Interviewer: The binder covers a helical stretch of the target, the neighbouring strands and a long loop, where hydrophobic side chains lie among charged ones. The target is a DUF2922 domain-containing protein from Ezakiella, possibly a single domain of it, and the binder is an antibody Fv.

Target sequence: MENRRLQLKFENEDSKAFSISLQDFKSGLTADNVKDAAGKILSSTILEYKGKPAKSLVGANVITIETSKLV

Starting binder: VH: QVQLQQSGAELVKPGASVKLSCTPSGFTHTYPRIQWVKQRPEQGLEWIGRIYTSNGGAKYDPKFQGKATITADTSSNTAYLQLSSLTSEDTAVYYCASWGENDEGDSPRQYWGQGTTVTVSS VL: DIEMTQSPSSLGVSVGEKVTMSCKSSQNLSEPDLGINFLAWYQQKPGQSPKLLIYWVSMRASGVPDRFTGTGSGTDFTLTISSVKAEDLAVYYCQQLEGGILTFGAGTKLELK

In silico complex, binder last:
Amino acid sequence: MENRRLQLKFENEDSKAFSISLQDFKSGLTADNVKDAAGKILSSTILEYKGKPAKSLVGANVITIETSKLV
Amino acid sequence: QVQLQQSGAELVKPGASVKLSCTPSGFTHTYPRIQWVKQRPEQGLEWIGRIYTSNGGAKYDPKFQGKATITADTSSNTAYLQLSSLTSEDTAVYYCASWGENDEGDSPRQYWGQGTTVTVSS
Amino acid sequence: DIEMTQSPSSLGVSVGEKVTMSCKSSQNLSEPDLGINFLAWYQQKPGQSPKLLIYWVSMRASGVPDRFTGTGSGTDFTLTISSVKAEDLAVYYCQQLEGGILTFGAGTKLELK
């Protein structure tokens, strides 16, 4: 069973970094897809860190964990 | 413990103004974001606007432009909601709320004040 | 302006029933690349402040029981309570999170039959 998540790293207006994790992202996600969608997240004003709004996306990783049964 | 402390109930006359306060307590953040929500008796919730207490940047639902003024004091991180030219339509409970808790990163949290009742009575 | 329309305005239920309620948005709230929609659900019990229940359609806020589920995308959204408990009697509001002005729906009141 494949366990995967999309980690989005943001900085707030004080350049302090934080991350969120999502699991329902599409296959074949591109950097441009992520940048465009993160722009919508930032405009929604839902995210803040340490009292300051999220300002910019500074990283994105797809993390995949595979578990293989040997017995 | 994080909480939002709101000022006490107000009984005011039509045409007057009132200024409500909302003070964060126990926040680990330096400059919280504060939102204001109106609820008339036995009615639904109406989003008024929000302010970033760090820079005073405020945004309003257009139907509250001219009615509501949201300000903040950065030294205390207190947000204020001023309502002008009061009418019976302004009789409501006014809540403050803070969007977003980022210490854990994955689960936004909301903190709500207990509300301030404003009664406009002729 | 984004309008949010909730239905029904009230809903009578018995403890243990499954209930659904609807929220419709005048604008598309979807971000399909990341699998999120900019929609939240709130619960307000009598005499209490509102409480965030679900955000981005399906993400339960901390401490919210798993009997509460949100579904939908685009303009049509549903809150489901799989087996209603007496403490679930409240008004439920949806709220759009797109575009910086955070509009609420008019609410759905959940009451005992």
């Amino acid at each position: 069973m494949e366990n995967r998540r999309l980690q989005l790293k943001f900085e707030n207006e004080d350049s302090k970094a934080f991350s969120i994790s999502l699991q329902d992202f599409k296959s074949g996600l591109t950097a441009d897809n992520v940048k465009d969608a993160a722009g919508k997240i930032l405009s929604s004003t839902i995210l803040e860190y340490k009292g300051k709004p999220a300002k910019s996306l500074v990283g994105a990783n797809v993390i995949t964990i595979e578990t293989s049964k040997l017995v | 413990q994080v909480q939002l402390q709101q000022s006490g109930a107000e009984l005011v006359k039509p045409g007057a103004s009132v200024k409500l306060s909302c003070t964060p307590s126990g926040f680990t953040h330096t400059y919280p974001r504060i939102q204001w929500v109106k609820q008339r008796p036995e009615q639904g919730l109406e989003w008024i606007g929000r302010i970033y207490t760090s820079n005073g940047g405020a945004k309003y639902d257009p139907k509250f432009q001219g009615k509501a003024t949201i300000t903040a004091d950065t030294s205390s991180n207190t947000a204020y909601l001023q309502l002008s030219s009061l009418t019976s339509e302004d009789t409501a409970v006014y809540y403050c709320a803070s969007w977003g808790e980022n210490d854990e990163g994955d689960s936004p949290r909301q903190y709500w004040g207990q509300g301030t009742t404003v009664t406009v009575s002729s | 302006d984004i309008e949010m329309t909730q239905s029904p305005s009230s809903l009578g239920v018995s403890v243990g029933e499954k209930v659904t309620m609807s929220c419709k948005s005048s604008q598309n709230l979807s971000e399909p690349d990341l699998g999120i929609n900019f929609l939240a659900w709130y619960q307000q019990k009598p005499g209490q402040s509102p409480k965030l229940l679900i955000y981005w359609v399906s993400m339960r806020a901390s401490g919210v029981p798993d009997r509460f589920t949100g579904t939908g995308s685009g303009t049509d959204f549903t809150l489901t309570i799989s087996s209603v408990k007496a403490e679930d009697l409240a008004v439920y509001y949806c709220q759009q999170l797109e575009g910086g002005i955070l509009t609420f729906g008019a609410g759905t009141k959940l009451e005992l039959k």

How do they fit together?

Designer: Every structure and outcome here is computed, and none is measured. The heavy chain (HC) and light chain (LC) are each numbered sequentially. LC CDR-L1 covers target Leu22, Ala37 and Ile41, while the HC meets the target loop from Thr45 to Pro53. This starting design is the current lead.

Interviewer: Is HC N102D + LC L34Q expected to enhance or reduce affinity?

Designer: It is expected to reduce it, so the current lead stays. HC Asn102 only grazes target Lys50, but LC Leu34 rests against target Leu22, Leu29 and Ala37. Polar glutamine plausibly suits that hydrophobic patch poorly, though the variant has no reliable pose and neither mutation is isolated.

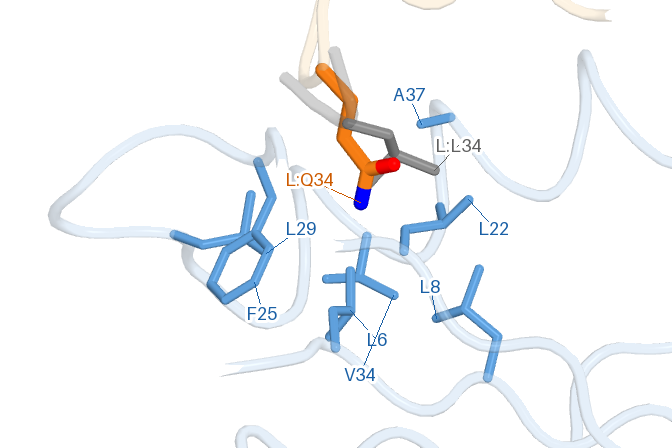
LC L34Q laid onto the earlier pose near target Leu22, Leu29 and Ala37, with the old side chain gray, the new one orange and target residues blue. Throughout, dashed lines are the polar contacts of just the one model drawn; the discussion ignores those that don't recur across predictions.

Interviewer: What happens to binding if we go with HC E101L + LC D33Y?

Designer: It is predicted to improve, and this becomes the current lead. In CDR-H3, HC Glu101 has no stable contact, whereas leucine lies against target Phe18, Leu47, Glu48 and Tyr49 and forms a backbone hydrogen bond with Glu48. LC Tyr33 gives up aspartate's salt bridge to target Lys26, keeps the backbone bond there and reaches Leu29. The salt bridge to target Lys40 also passes from LC Glu31 to LC Glu98. Either mutation could be responsible.

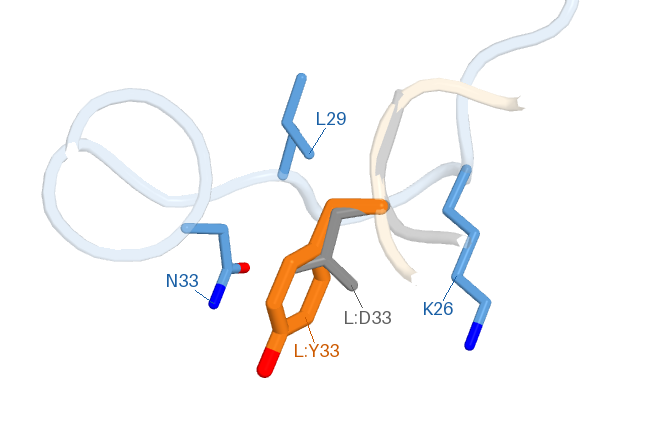
LC D33Y beside target Lys26, Leu29 and Asn33.

Interviewer: Rate LC Y33K + LC L97R as a modification.

Designer: Very harmful, the prediction says, so both are dropped. LC Tyr33 contacts target Lys26, Leu29 and Asn33, and LC Leu97 in CDR-L3 skims Ser44 and Ile46. The variant cannot be placed with confidence. Positive charge may be unwelcome near target Lys26, beside hydrophobic Ile46, or both.

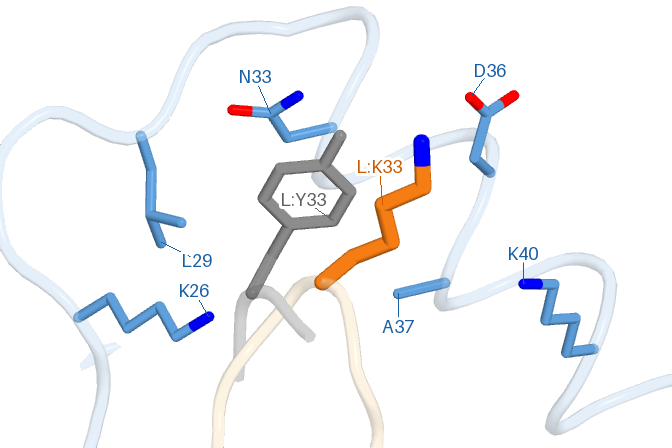
LC Y33K with target Lys26, Leu29, Asn33 and Asp36.

Interviewer: What would you expect from LC E31D alone?

Designer: Expect weaker binding, likely, so glutamate stays. LC Glu31 leans on Ala37 in the target helix. Aspartate keeps the charge but is one carbon shorter, so reach may matter, although there is no dependable pose to confirm that.

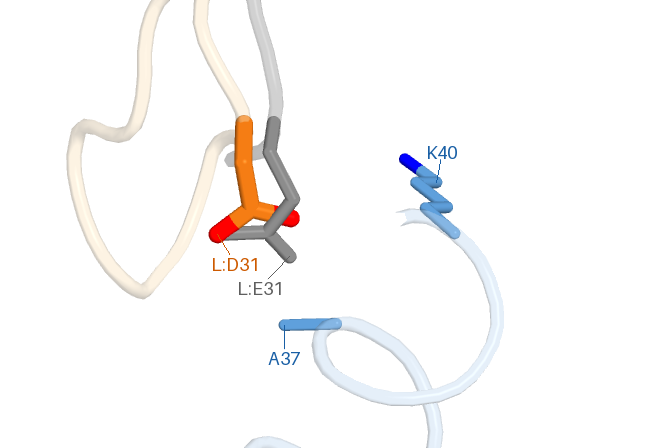
LC E31D near target Ala37 and Lys40.

Interviewer: Should HC D103G + HC G105E raise or lower affinity?

Designer: It is expected to raise it, and both carry forward. These CDR-H3 positions hardly engage the target: light contact with its Phe18 to Ile20 strand passes from HC Gly105 to Gly103, and Glu105 finds no lasting partner. Nearby, HC Leu101 gains packing and a backbone hydrogen bond with target Ile46, and HC Glu104 meets target Phe18. Moving the glycine perhaps lets the loop settle better.

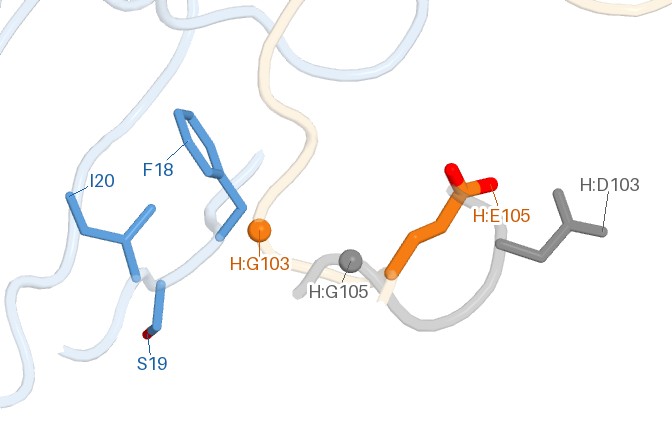
HC D103G + HC G105E near target Phe18, Ser19 and Ile20, with the old binder laid onto the new pose.

Interviewer: What happens with HC R50G + LC I36N?

Designer: Predicted binding gets much weaker, and the current lead stands. HC Arg50 in CDR-H2 only brushes target Thr45, while LC Ile36 sits against target Leu22 and Ile41. No trustworthy pose emerges. I suspect asparagine spoils that hydrophobic contact, but losing the arginine could also hurt.

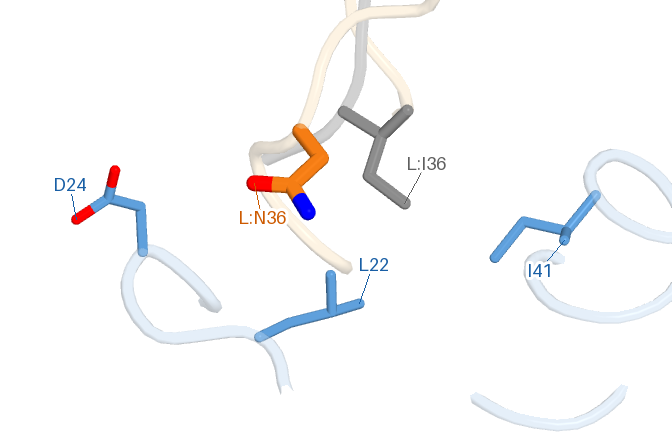
LC I36N with target Leu22, Asp24 and Ile41.

Interviewer: How do you rate LC L97F?

Designer: Beneficial, most likely, by prediction, and it joins the current lead. Leucine scarcely reaches target Ser44 and Ile46, whereas phenylalanine packs against both. The larger ring seems to fill spare room, outweighing the loss of contacts from HC Glu104 to target Phe18 and from LC Trp56 to target Ile20.

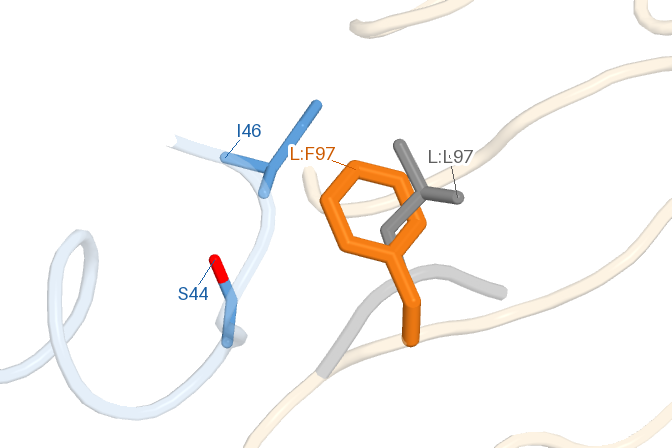
LC L97F beside target Ser44 and Ile46.

Interviewer: What would you expect if HC Y31T + HC P108I were applied?

Designer: Expect stronger binding, probably, so both are kept. Neither old residue holds a steady contact in the current lead. HC Thr31 just grazes target Gly51, while HC Ile108 settles onto Ile46, and HC Arg109 gains a salt bridge with target Glu48. In exchange, HC Trp99 leaves target Ile46 and HC Arg33 loses a hydrogen bond to Thr45. The new hydrophobic contact is an attractive explanation, but the mutations are not separated.

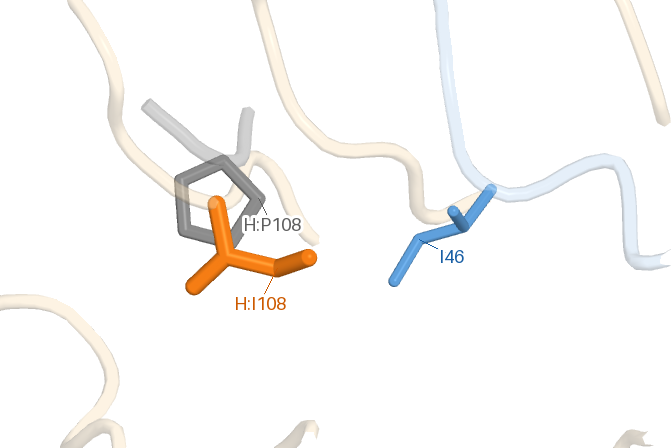
HC P108I beside target Ile46.

Interviewer: Is LC F38Y + LC G99S expected to be affinity-enhancing or affinity-reducing?

Designer: Expected to be reducing, so neither is kept. LC Tyr38 retains phenylalanine's contacts with target Lys40, Ile41 and Ser44 and adds a hydrogen bond to the Ile41 backbone. LC Ser99, like glycine, only skims target Ser43 and Ser44. Elsewhere, LC Glu98 gains packing on target Lys40 and HC Pro32 loses Lys52. These contacts don't clearly explain the decline.

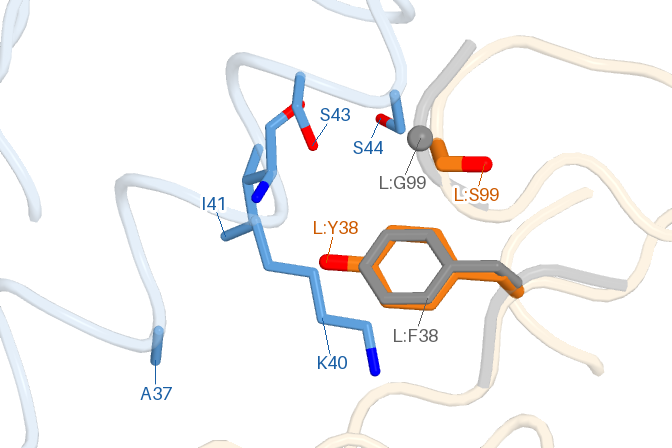
LC F38Y + LC G99S with target Lys40, Ile41, Ser43 and Ser44.

Interviewer: What happens if we go with HC P32G + LC G35N?

Designer: Nothing really; modelled binding is roughly unchanged, and the current lead stays. HC Pro32 in CDR-H1 nestles against target Glu48, Gly51, Lys52 and Pro53, and glycine gives up nearly all of that. LC Asn35 turns a faint contact with target Asp24 into a hydrogen bond. Loss and gain may cancel.

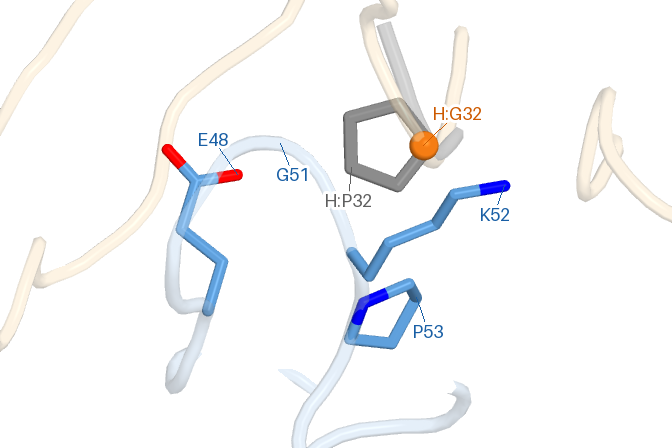
HC P32G with target Glu48, Gly51, Lys52 and Pro53.

Interviewer: Rate HC R33N + LC G35N.

Designer: Neutral, most likely, in the prediction, so it is set aside. HC Arg33 hydrogen-bonds to the backbone of target Thr45, while the shorter asparagine merely brushes Glu48. LC Asn35 again bonds to target Asp24. This could be another trade, or neither change may matter much.

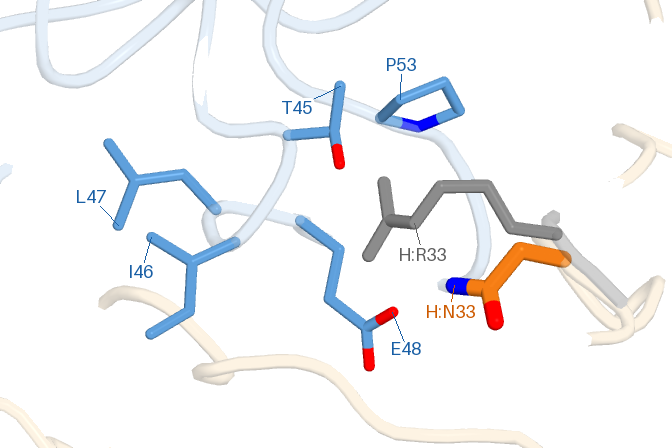
HC R33N near target Thr45, Ile46, Leu47 and Glu48.

Interviewer: What would you expect of HC Y52I + LC F97Q?

Designer: Expect weaker binding, likely, and no change of lead. HC Tyr52 rests on target Pro53, whereas isoleucine contacts Thr45. LC Gln97 loses the ring's packing on target Ile46 and hardly reaches Ser44. That fits a preference for hydrophobic bulk at LC position 97, though CDR-H1 contacts also rearrange.

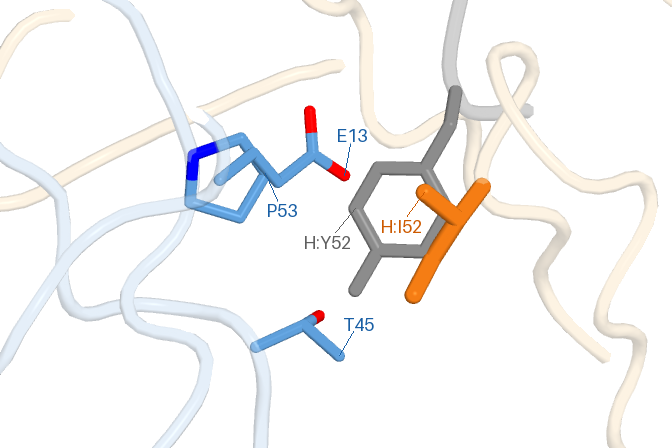
HC Y52I with target Glu13, Thr45 and Pro53.

Interviewer: Would HC P32Y + HC Y52N enhance or reduce affinity?

Designer: It is expected to do neither, so the current lead holds. HC Tyr32 covers target Gly51 and Lys52, only part of proline's footprint. HC Asn52 swaps packing on target Pro53 for a hydrogen bond to Glu13, while HC Arg33 picks up Pro53. This region seems to accept alternative arrangements.

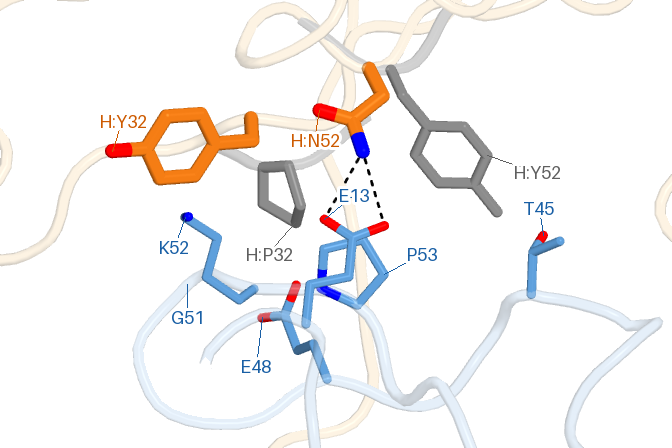
HC P32Y + HC Y52N near target Glu13, Gly51, Lys52 and Pro53.

Interviewer: What does LC P32V do to binding?

Designer: Very little, as computed, so proline stays. Valine lies more fully against target Lys26 than proline does, but LC Ile36 loses contact with target Leu22, possibly offsetting the gain.

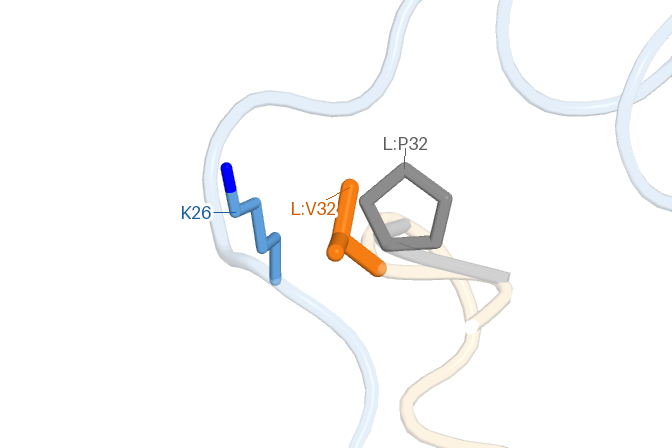
LC P32V beside target Lys26.

Interviewer: How would you rate LC Y33D?

Designer: Predicted to be neutral, so tyrosine remains. Aspartate restores the salt bridge with target Lys26 and keeps the backbone bond and the Leu29 contact, while losing packing on Asn33. This reversal suggests that HC E101L drives the earlier paired gain, although the surrounding sequence now differs.

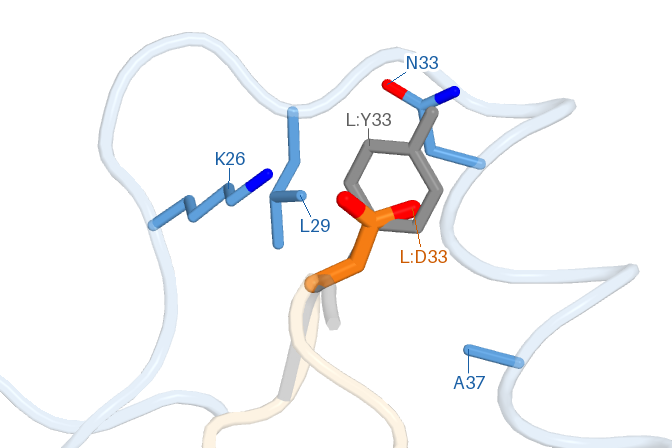
LC Y33D with target Lys26, Leu29, Asn33 and Ala37.

Interviewer: Which design is best overall?

Designer: The one carrying HC Y31T + E101L + D103G + G105E + P108I and LC D33Y + L97F. It is predicted to bind far better than the start, with a confidently modelled interface.

Its sequence: VH: QVQLQQSGAELVKPGASVKLSCTPSGFTHTTPRIQWVKQRPEQGLEWIGRIYTSNGGAKYDPKFQGKATITADTSSNTAYLQLSSLTSEDTAVYYCASWGLNGEEDSIRQYWGQGTTVTVSS VL: DIEMTQSPSSLGVSVGEKVTMSCKSSQNLSEPYLGINFLAWYQQKPGQSPKLLIYWVSMRASGVPDRFTGTGSGTDFTLTISSVKAEDLAVYYCQQFEGGILTFGAGTKLELK

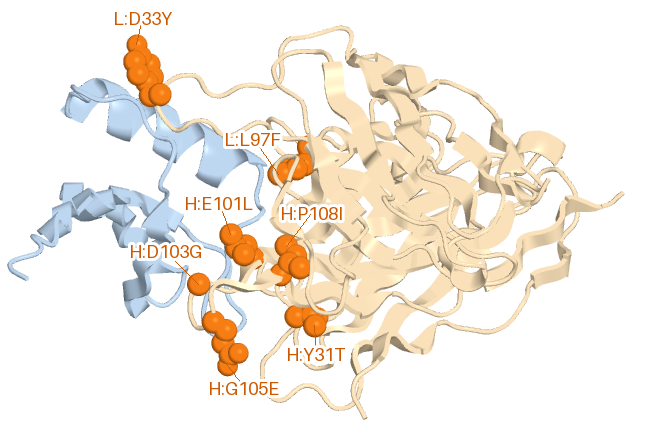
The whole final complex, with the target pale blue, the binder pale orange and side chains that differ from the start as orange spheres.

Interviewer: So what does this target want from a binder?

Designer: The predictions favor hydrophobic side chains around target Ile46: leucine at HC 101, isoleucine at HC 108 and phenylalanine at LC 97, alongside LC Tyr55 and Trp56. Only the phenylalanine's benefit is shown in isolation. They also favor a CDR-H3 that pairs its backbone with target Ile46 and Glu48 through HC Leu101 and Gly103, with HC Arg109 supplying a salt bridge.

Over target Leu22, Ala37 and Ile41, they favor keeping nonpolar LC Leu34, Ile36 and Phe38, with glutamate rather than aspartate at LC 31. LC 33 accepts tyrosine or aspartate, and HC 32, 33 and 52 appear more adaptable. Designs with polar or charged replacements at LC 34, 36 or 97, lysine at LC 33 or tyrosine at LC 38 all fare worse. Each of those comes with a second mutation, so the blame is uncertain, but the predictions favor avoiding them.